# Substitutions in a minibinder against a flavodoxin-like protein

The target is a flavodoxin-like domain-containing protein from the TACK group.

Target sequence: MNAIVIYSTYKSNTEKVAVAIADAAKCKAVKLTENFTSETLPLDGIDVVFLGTGIRGGEPYIELQNYLKSADLCEGKRFFLFMTWAGGGASNKLTYEVVKKALEAKGQRLEPDVFICLGQTFGFTHRGHPNDGDIAEAKKWVTEKLGVNT

Starting binder: QKPVKERPGESELEYEVRYRLEKAAQVGGFPDPESRRFADEAMALVKKDPEKAEKLLKELYELKKKQVKEKGLEKDPRNKMILHILIEDED

All structures and outcomes here come from computation, and none has been measured by experiment.

1. The first mutant has arginine in place of Glu16 and tyrosine in place of Glu88. Binder Glu16, in helix 1, hydrogen-bonds to the backbone of target Ala90 and Ser91, while Glu88, in the binder's tail, bonds to target Ala86 and Ser91. Predicted binding is greatly weakened relative to the start. No reliable complex emerges, so lost hydrogen bonds are only a possible cause.

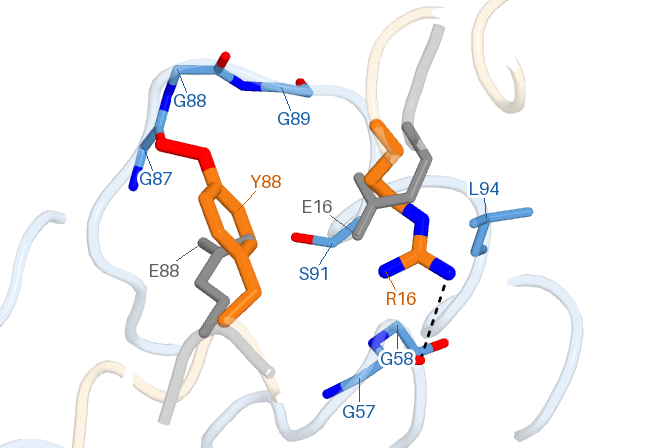
Arginine in place of Glu16 and tyrosine in place of Glu88 near target Gly88 and Ser91, with old side chains gray, new ones orange and target residues blue. These views use one predicted model apiece and draw its polar contacts as dashes; a bond that most other predictions lack is treated as absent in the text.

2. This mutant has alanine in place of His84 and glutamate in place of Ile87, both in helix 4. The histidine rests against target Thr121 and Phe122, the isoleucine against target Gly57. The predicted result is much poorer binding. The binder cannot be placed with confidence; shrinking one packing residue and charging the other could each contribute.

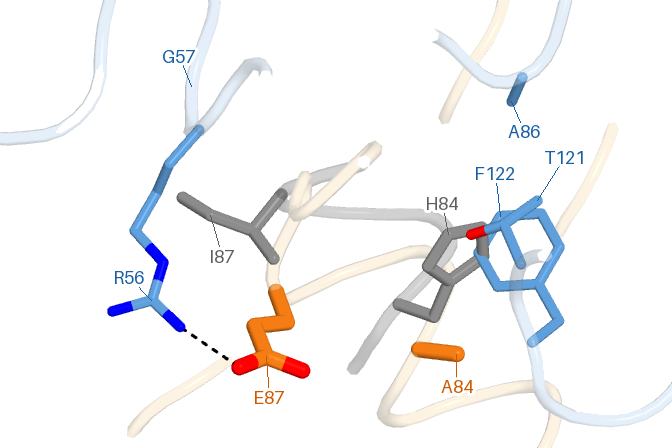
Alanine in place of His84 and glutamate in place of Ile87, near target Gly57, Thr121 and Phe122.

3. Leucine goes in place of Glu16, which touches target Leu94 besides bonding to the target backbone. The model shows a large regression from the starting design. No dependable structure results, but this single substitution suggests that the hydrogen bonds matter: a carboxylate can accept them from backbone NH groups, and leucine's side chain cannot.

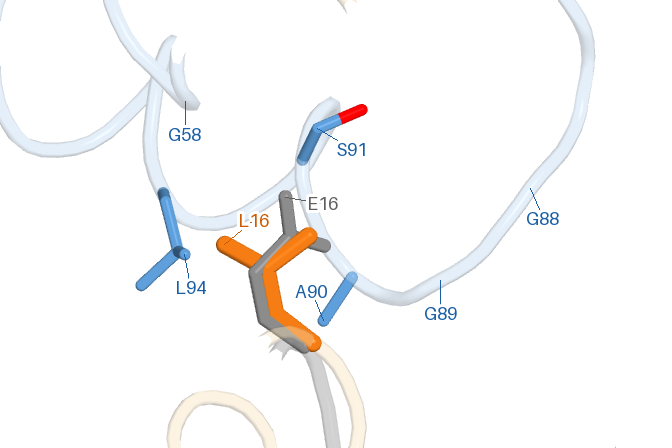
Leucine in place of Glu16, overlaid on the earlier pose, near target Ala90, Ser91 and Leu94.

4. Next come proline in place of Val4, which has no lasting target contact, and phenylalanine in place of Glu90, which grazes target residues including Asn13, Ile55 and Thr84. The pair seems strongly unfavorable to predicted binding. The bound arrangement is uncertain, and the faint original contacts do not explain the loss.

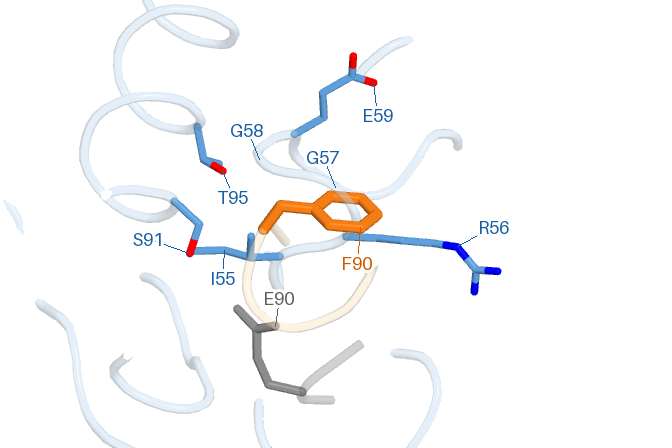
Phenylalanine in place of Glu90, overlaid on the earlier pose, near target Ile55, Arg56 and Gly57.

5. This mutant has proline in place of Glu12, which lies against target Ala90 and Lys93, and alanine in place of Lys80, which just reaches target Phe122. In this model, the pair leaves the binder better at binding. Pro12 retains contact with target Lys93, Ala80 settles against Phe122, and binder Leu13 and Glu16 gain packing with target Leu94 and Ala90, respectively. A closer fit at either site may be responsible. Both substitutions are carried forward.

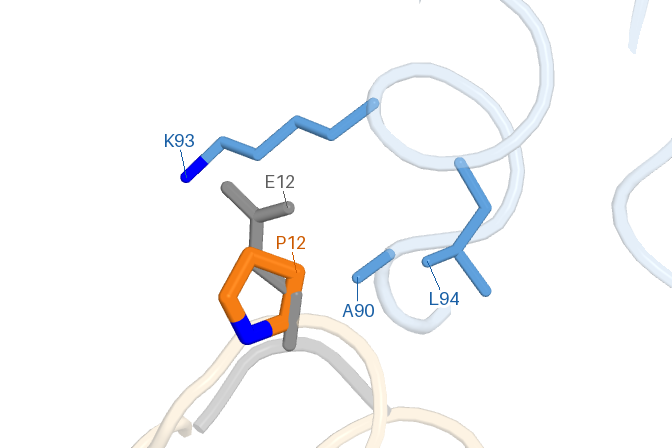
Proline in place of Glu12, near target Ala90, Lys93 and Leu94.

6. Lysine goes in place of Leu13, which touches target Leu94, and arginine in place of Glu88, which contacts target Ala86 and Ser91. Predicted binding is about unchanged relative to the best design so far, and neither is kept. Lys13 still meets Leu94, while Arg88 hydrogen-bonds to target Ser91 and the backbone of Gly87 and Gly88. Elsewhere, binder Glu6 gains a salt bridge to target Lys93 as binder Lys58 loses one to target Glu59, so gains and losses may cancel.

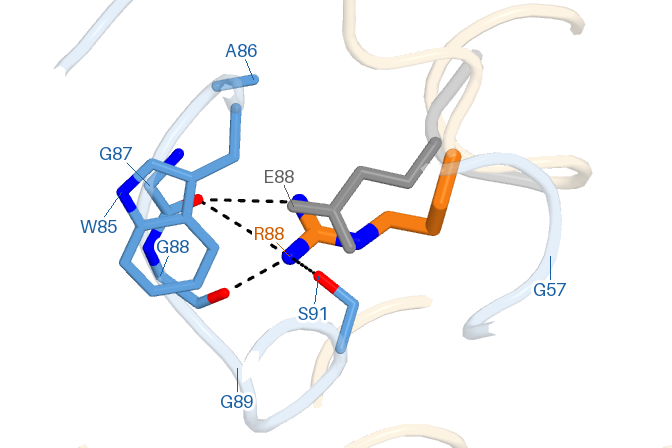
Arginine in place of Glu88, near target Gly87, Gly88 and Ser91.

7. Arginine goes in place of Glu54, a helix 3 residue that brushes target Gly57. The predicted result is improved binding, and the substitution is kept. Arg54 hydrogen-bonds to the Gly57 backbone and binder Arg20 to that of target Gly88, although binder Tyr61 loses its bond to target Arg56. The new bonds may help, as may removing a negative charge near target Glu59.

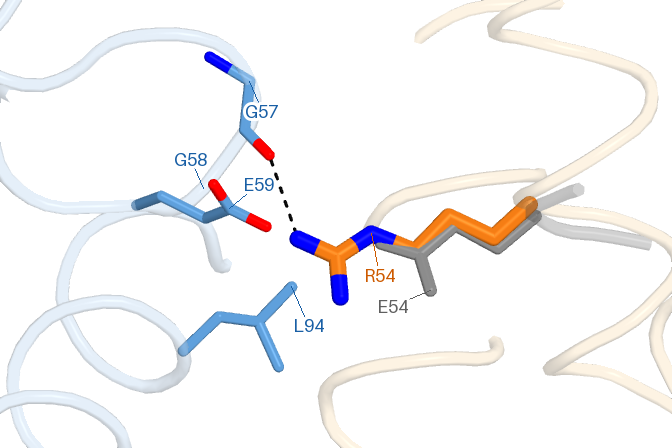
Arginine in place of Glu54, near target Gly57 and Glu59.

8. This mutant has isoleucine in place of Lys58, the salt-bridge partner of target Glu59, and phenylalanine in place of Glu88, which bonds to target Ala86 and Ser91. The model shows a regression from the best design so far. Ile58 makes no stable contact, Phe88 only leans on Ala86, and binder Lys65 approaches the likewise positive target Arg56. Lost polar interactions are the likely cost.

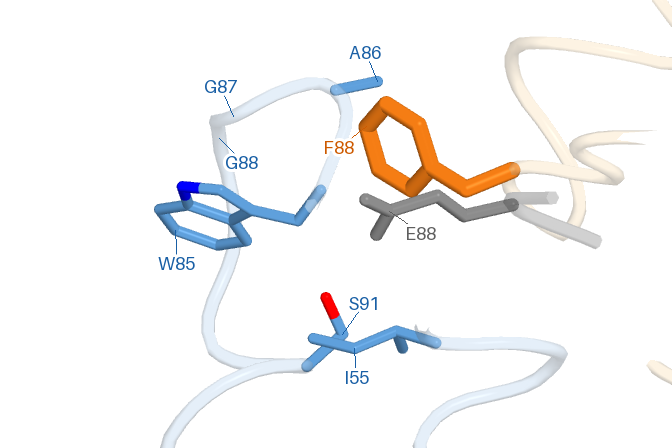
Phenylalanine in place of Glu88, near target Ala86 and Ser91.

9. Serine goes in place of Arg54, which bonds to target Gly57, and isoleucine in place of His84, which lies against target Thr121 and Phe122. Together they seem unfavorable to predicted binding. Ile84 keeps both contacts and adds target Phe124, but Ser54 has no steady partner and binder Pro12 leaves target Lys93. The added packing apparently fails to compensate, though neither substitution can be blamed alone.

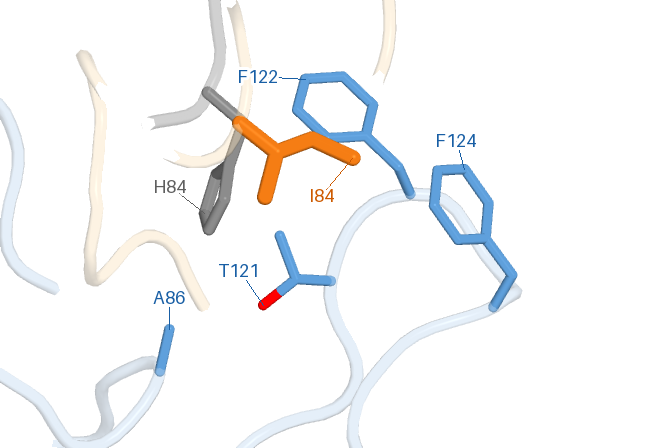
Isoleucine in place of His84, near target Thr121, Phe122 and Phe124.

10. The tail receives isoleucine in place of Glu88 and glutamine in place of Glu90. The first glutamate hydrogen-bonds to target Ala86 and Ser91, the second now to target Thr84. In this model, the binder ends up worse at binding. Gln90 bonds through its backbone to target Ile55 and Tyr61 and meets target Trp85 and Thr121, but Ile88 only skims the surface. Losing the glutamates' bonds plausibly outweighs these gains.

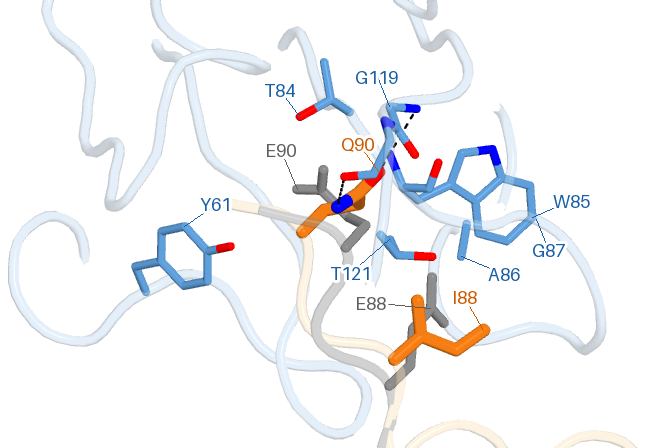
Isoleucine in place of Glu88 and glutamine in place of Glu90, near target Tyr61, Trp85 and Ala86.

11. Tyrosine goes in place of Val27, a helix 1 residue without lasting target contact. Predicted binding is essentially unchanged, so valine stays. The tyrosine finds no partner either, probably because this position lies outside the interface.

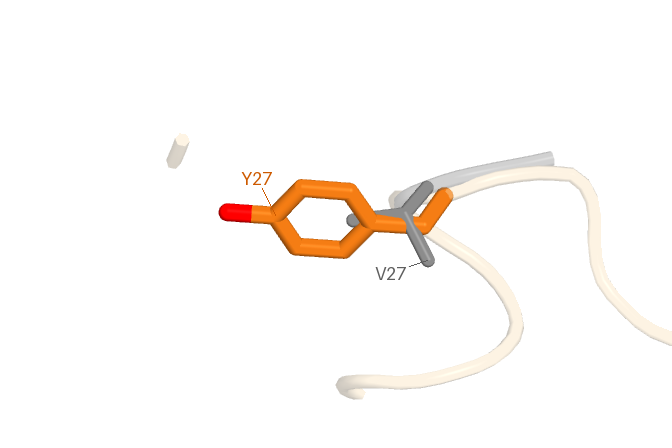
Tyrosine in place of Val27, with no target residue close enough to draw.

12. This mutant has proline in place of Arg54 and arginine in place of Glu90, residues that hydrogen-bond to target Gly57 and Thr84, respectively. The predicted result is poorer binding. Both bonds disappear, Arg90 merely grazes target Tyr10, and binder Lys58 loses its salt bridge. Proline, lacking a backbone NH, may also disturb helix 3.

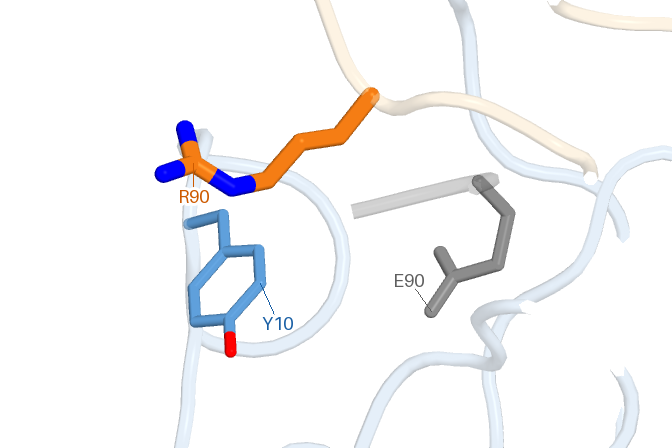
Arginine in place of Glu90 near target Tyr10, with the old binder overlaid on the new pose.

13. Glutamine goes in place of Ala80, which touches target Phe122, and proline in place of Asp89, which forms a salt bridge with target Arg56. The model shows no real change from the best design so far, which stands. Gln80 still meets Phe122, while Pro89 makes only glancing contacts. Binder Tyr61 regains its hydrogen bond to Arg56, perhaps offsetting the lost bridge.

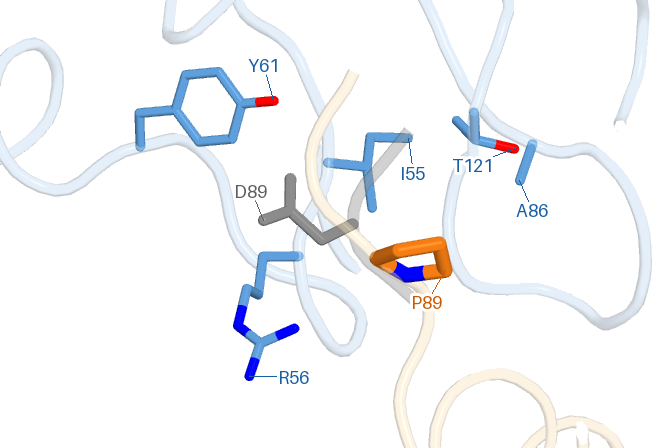
Proline in place of Asp89, near target Ile55, Arg56 and Thr121.

14. Next come serine in place of Tyr15, which covers target Gly89 and Ala90, and tryptophan in place of His84, which contacts target Thr121 and Phe122. The combination seems highly unfavorable to predicted binding. Trp84 additionally reaches target Ala86 and Thr125, but Ser15 hardly reaches Ala90. Glycine leaves backbone exposed for a flat ring to lie on, so losing the tyrosine is a plausible cause, though tryptophan's bulk may contribute.

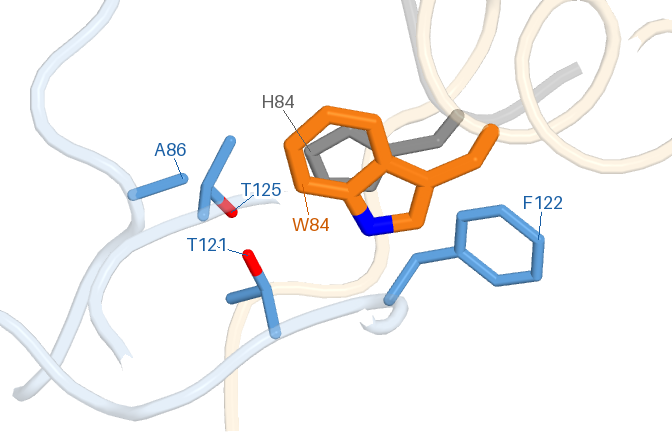
Tryptophan in place of His84, near target Ala86, Thr121, Phe122 and Thr125.

15. Leucine goes in place of Glu16, which bonds to target Ala90 and Ser91, and glutamate in place of Ile87, which rests against target Arg56 and Gly57. In this model, the binder becomes far worse at binding. There is no trustworthy complex to inspect, but mutant 3 suggests that the leucine alone could account for the loss.

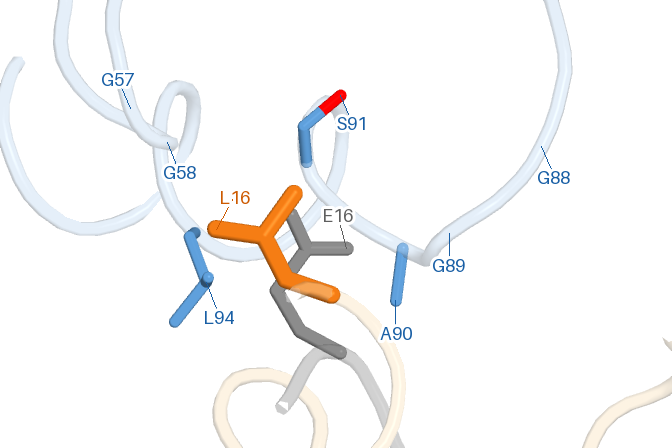
Leucine in place of Glu16, near target Ala90, Ser91 and Leu94.

16. This mutant has aspartate in place of Tyr15, which lies over target Gly89 and Ala90, and methionine in place of Glu90, which bonds to target Thr84. Predicted binding is weakened relative to the best design so far. Met90 nestles against target Trp85, Ala86, Gly119 and Thr121, but Asp15 scarcely contacts Ala90 and binder Lys58 loses its salt bridge. Again, packing elsewhere seems not to replace the ring.

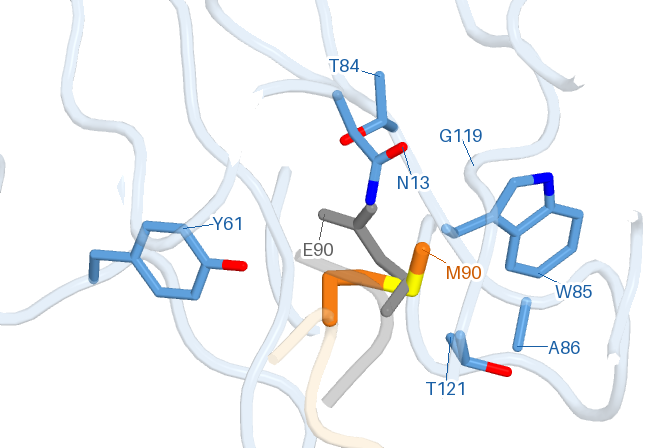
Methionine in place of Glu90, near target Trp85, Ala86, Gly119 and Thr121.

17. Histidine goes in place of Arg54, which bonds to target Gly57, and glutamate in place of Asp91, which hydrogen-bonds to target Thr9, Tyr10, Lys11, Thr14 and Tyr61. The predicted result is improved binding, and both are kept. His54 only brushes the target, while Glu91 bonds through its backbone to target Lys11 and touches target Phe122. Binder Lys58 now bonds to Gly57, and binder Tyr61 to target Arg56. These neighbors may supply the gain, which the substituted residues' own contacts do not explain.

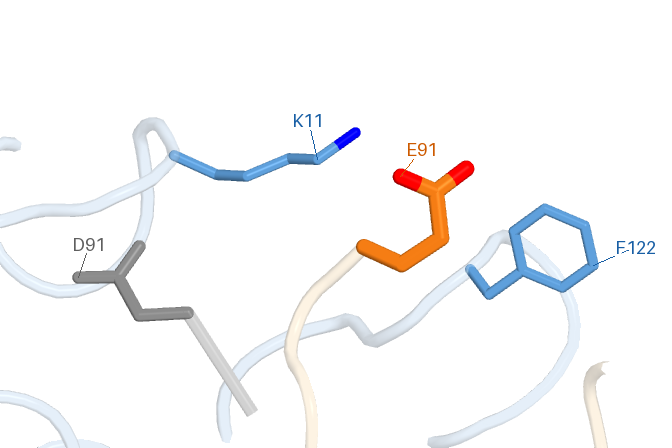
Glutamate in place of Asp91 near target Lys11 and Phe122, with the old binder overlaid on the new pose.

18. This mutant has phenylalanine in place of Tyr15, which covers target Gly89 and Ala90, and tyrosine in place of Glu88, which bonds to target Ala86 and Ser91. The pair seems unfavorable to predicted binding. Phe15 keeps only Gly89, Tyr88 lies against target Arg56 without the glutamate's bonds, and binder His84 and Ile87 lose packing. A ring at position 88 may fit poorly, although its effect is not isolated.

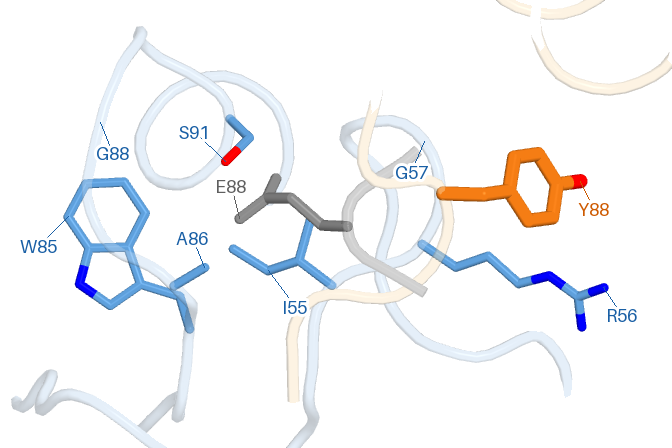
Tyrosine in place of Glu88, near target Arg56, Ala86 and Ser91.

The best design overall is mutant 17, predicted to bind far better than the start. It has proline in place of Glu12, histidine in place of Glu54, alanine in place of Lys80 and glutamate in place of Asp91.

Final binder: QKPVKERPGESPLEYEVRYRLEKAAQVGGFPDPESRRFADEAMALVKKDPEKAHKLLKELYELKKKQVKEKGLEKDPRNAMILHILIEDEE

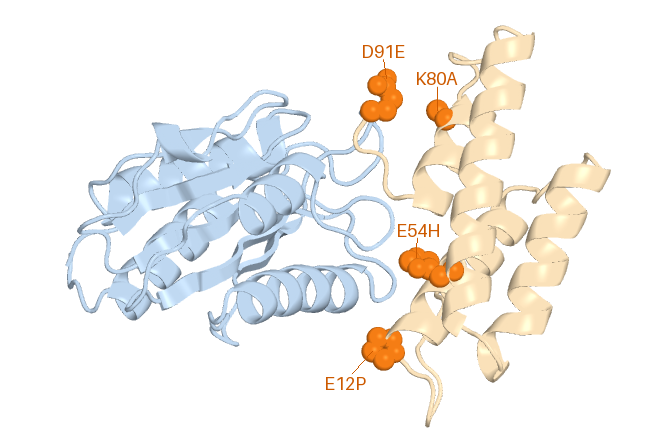
The final complex, with the target pale blue, the binder pale orange and side chains that differ from the start as orange spheres.

The predictions favor a binder that grips the target's glycine-rich stretch from Ala86 to Ser91. The clearest case is glutamate at binder position 16, accepting backbone hydrogen bonds. Paired substitutions also point to tyrosine at 15 and a flexible hydrogen-bonding side chain at 88, either glutamate or apparently arginine.

Around this core, the favored binder sets Pro12 against target Lys93, Ala80 and His84 against target Phe122 and Thr121, and Ile87 against target Arg56 and Gly57, while its Lys58 pairs with target Glu59. At binder position 54, arginine is favored over glutamate, and histidine does better still when accompanied by Glu91.

The predictions argue most directly against leucine at 16. Less certainly, because the evidence comes from pairs, they disfavor small polar residues at 15, aromatic or hydrophobic ones at 88, and giving up the core's hydrogen bonds for extra packing elsewhere.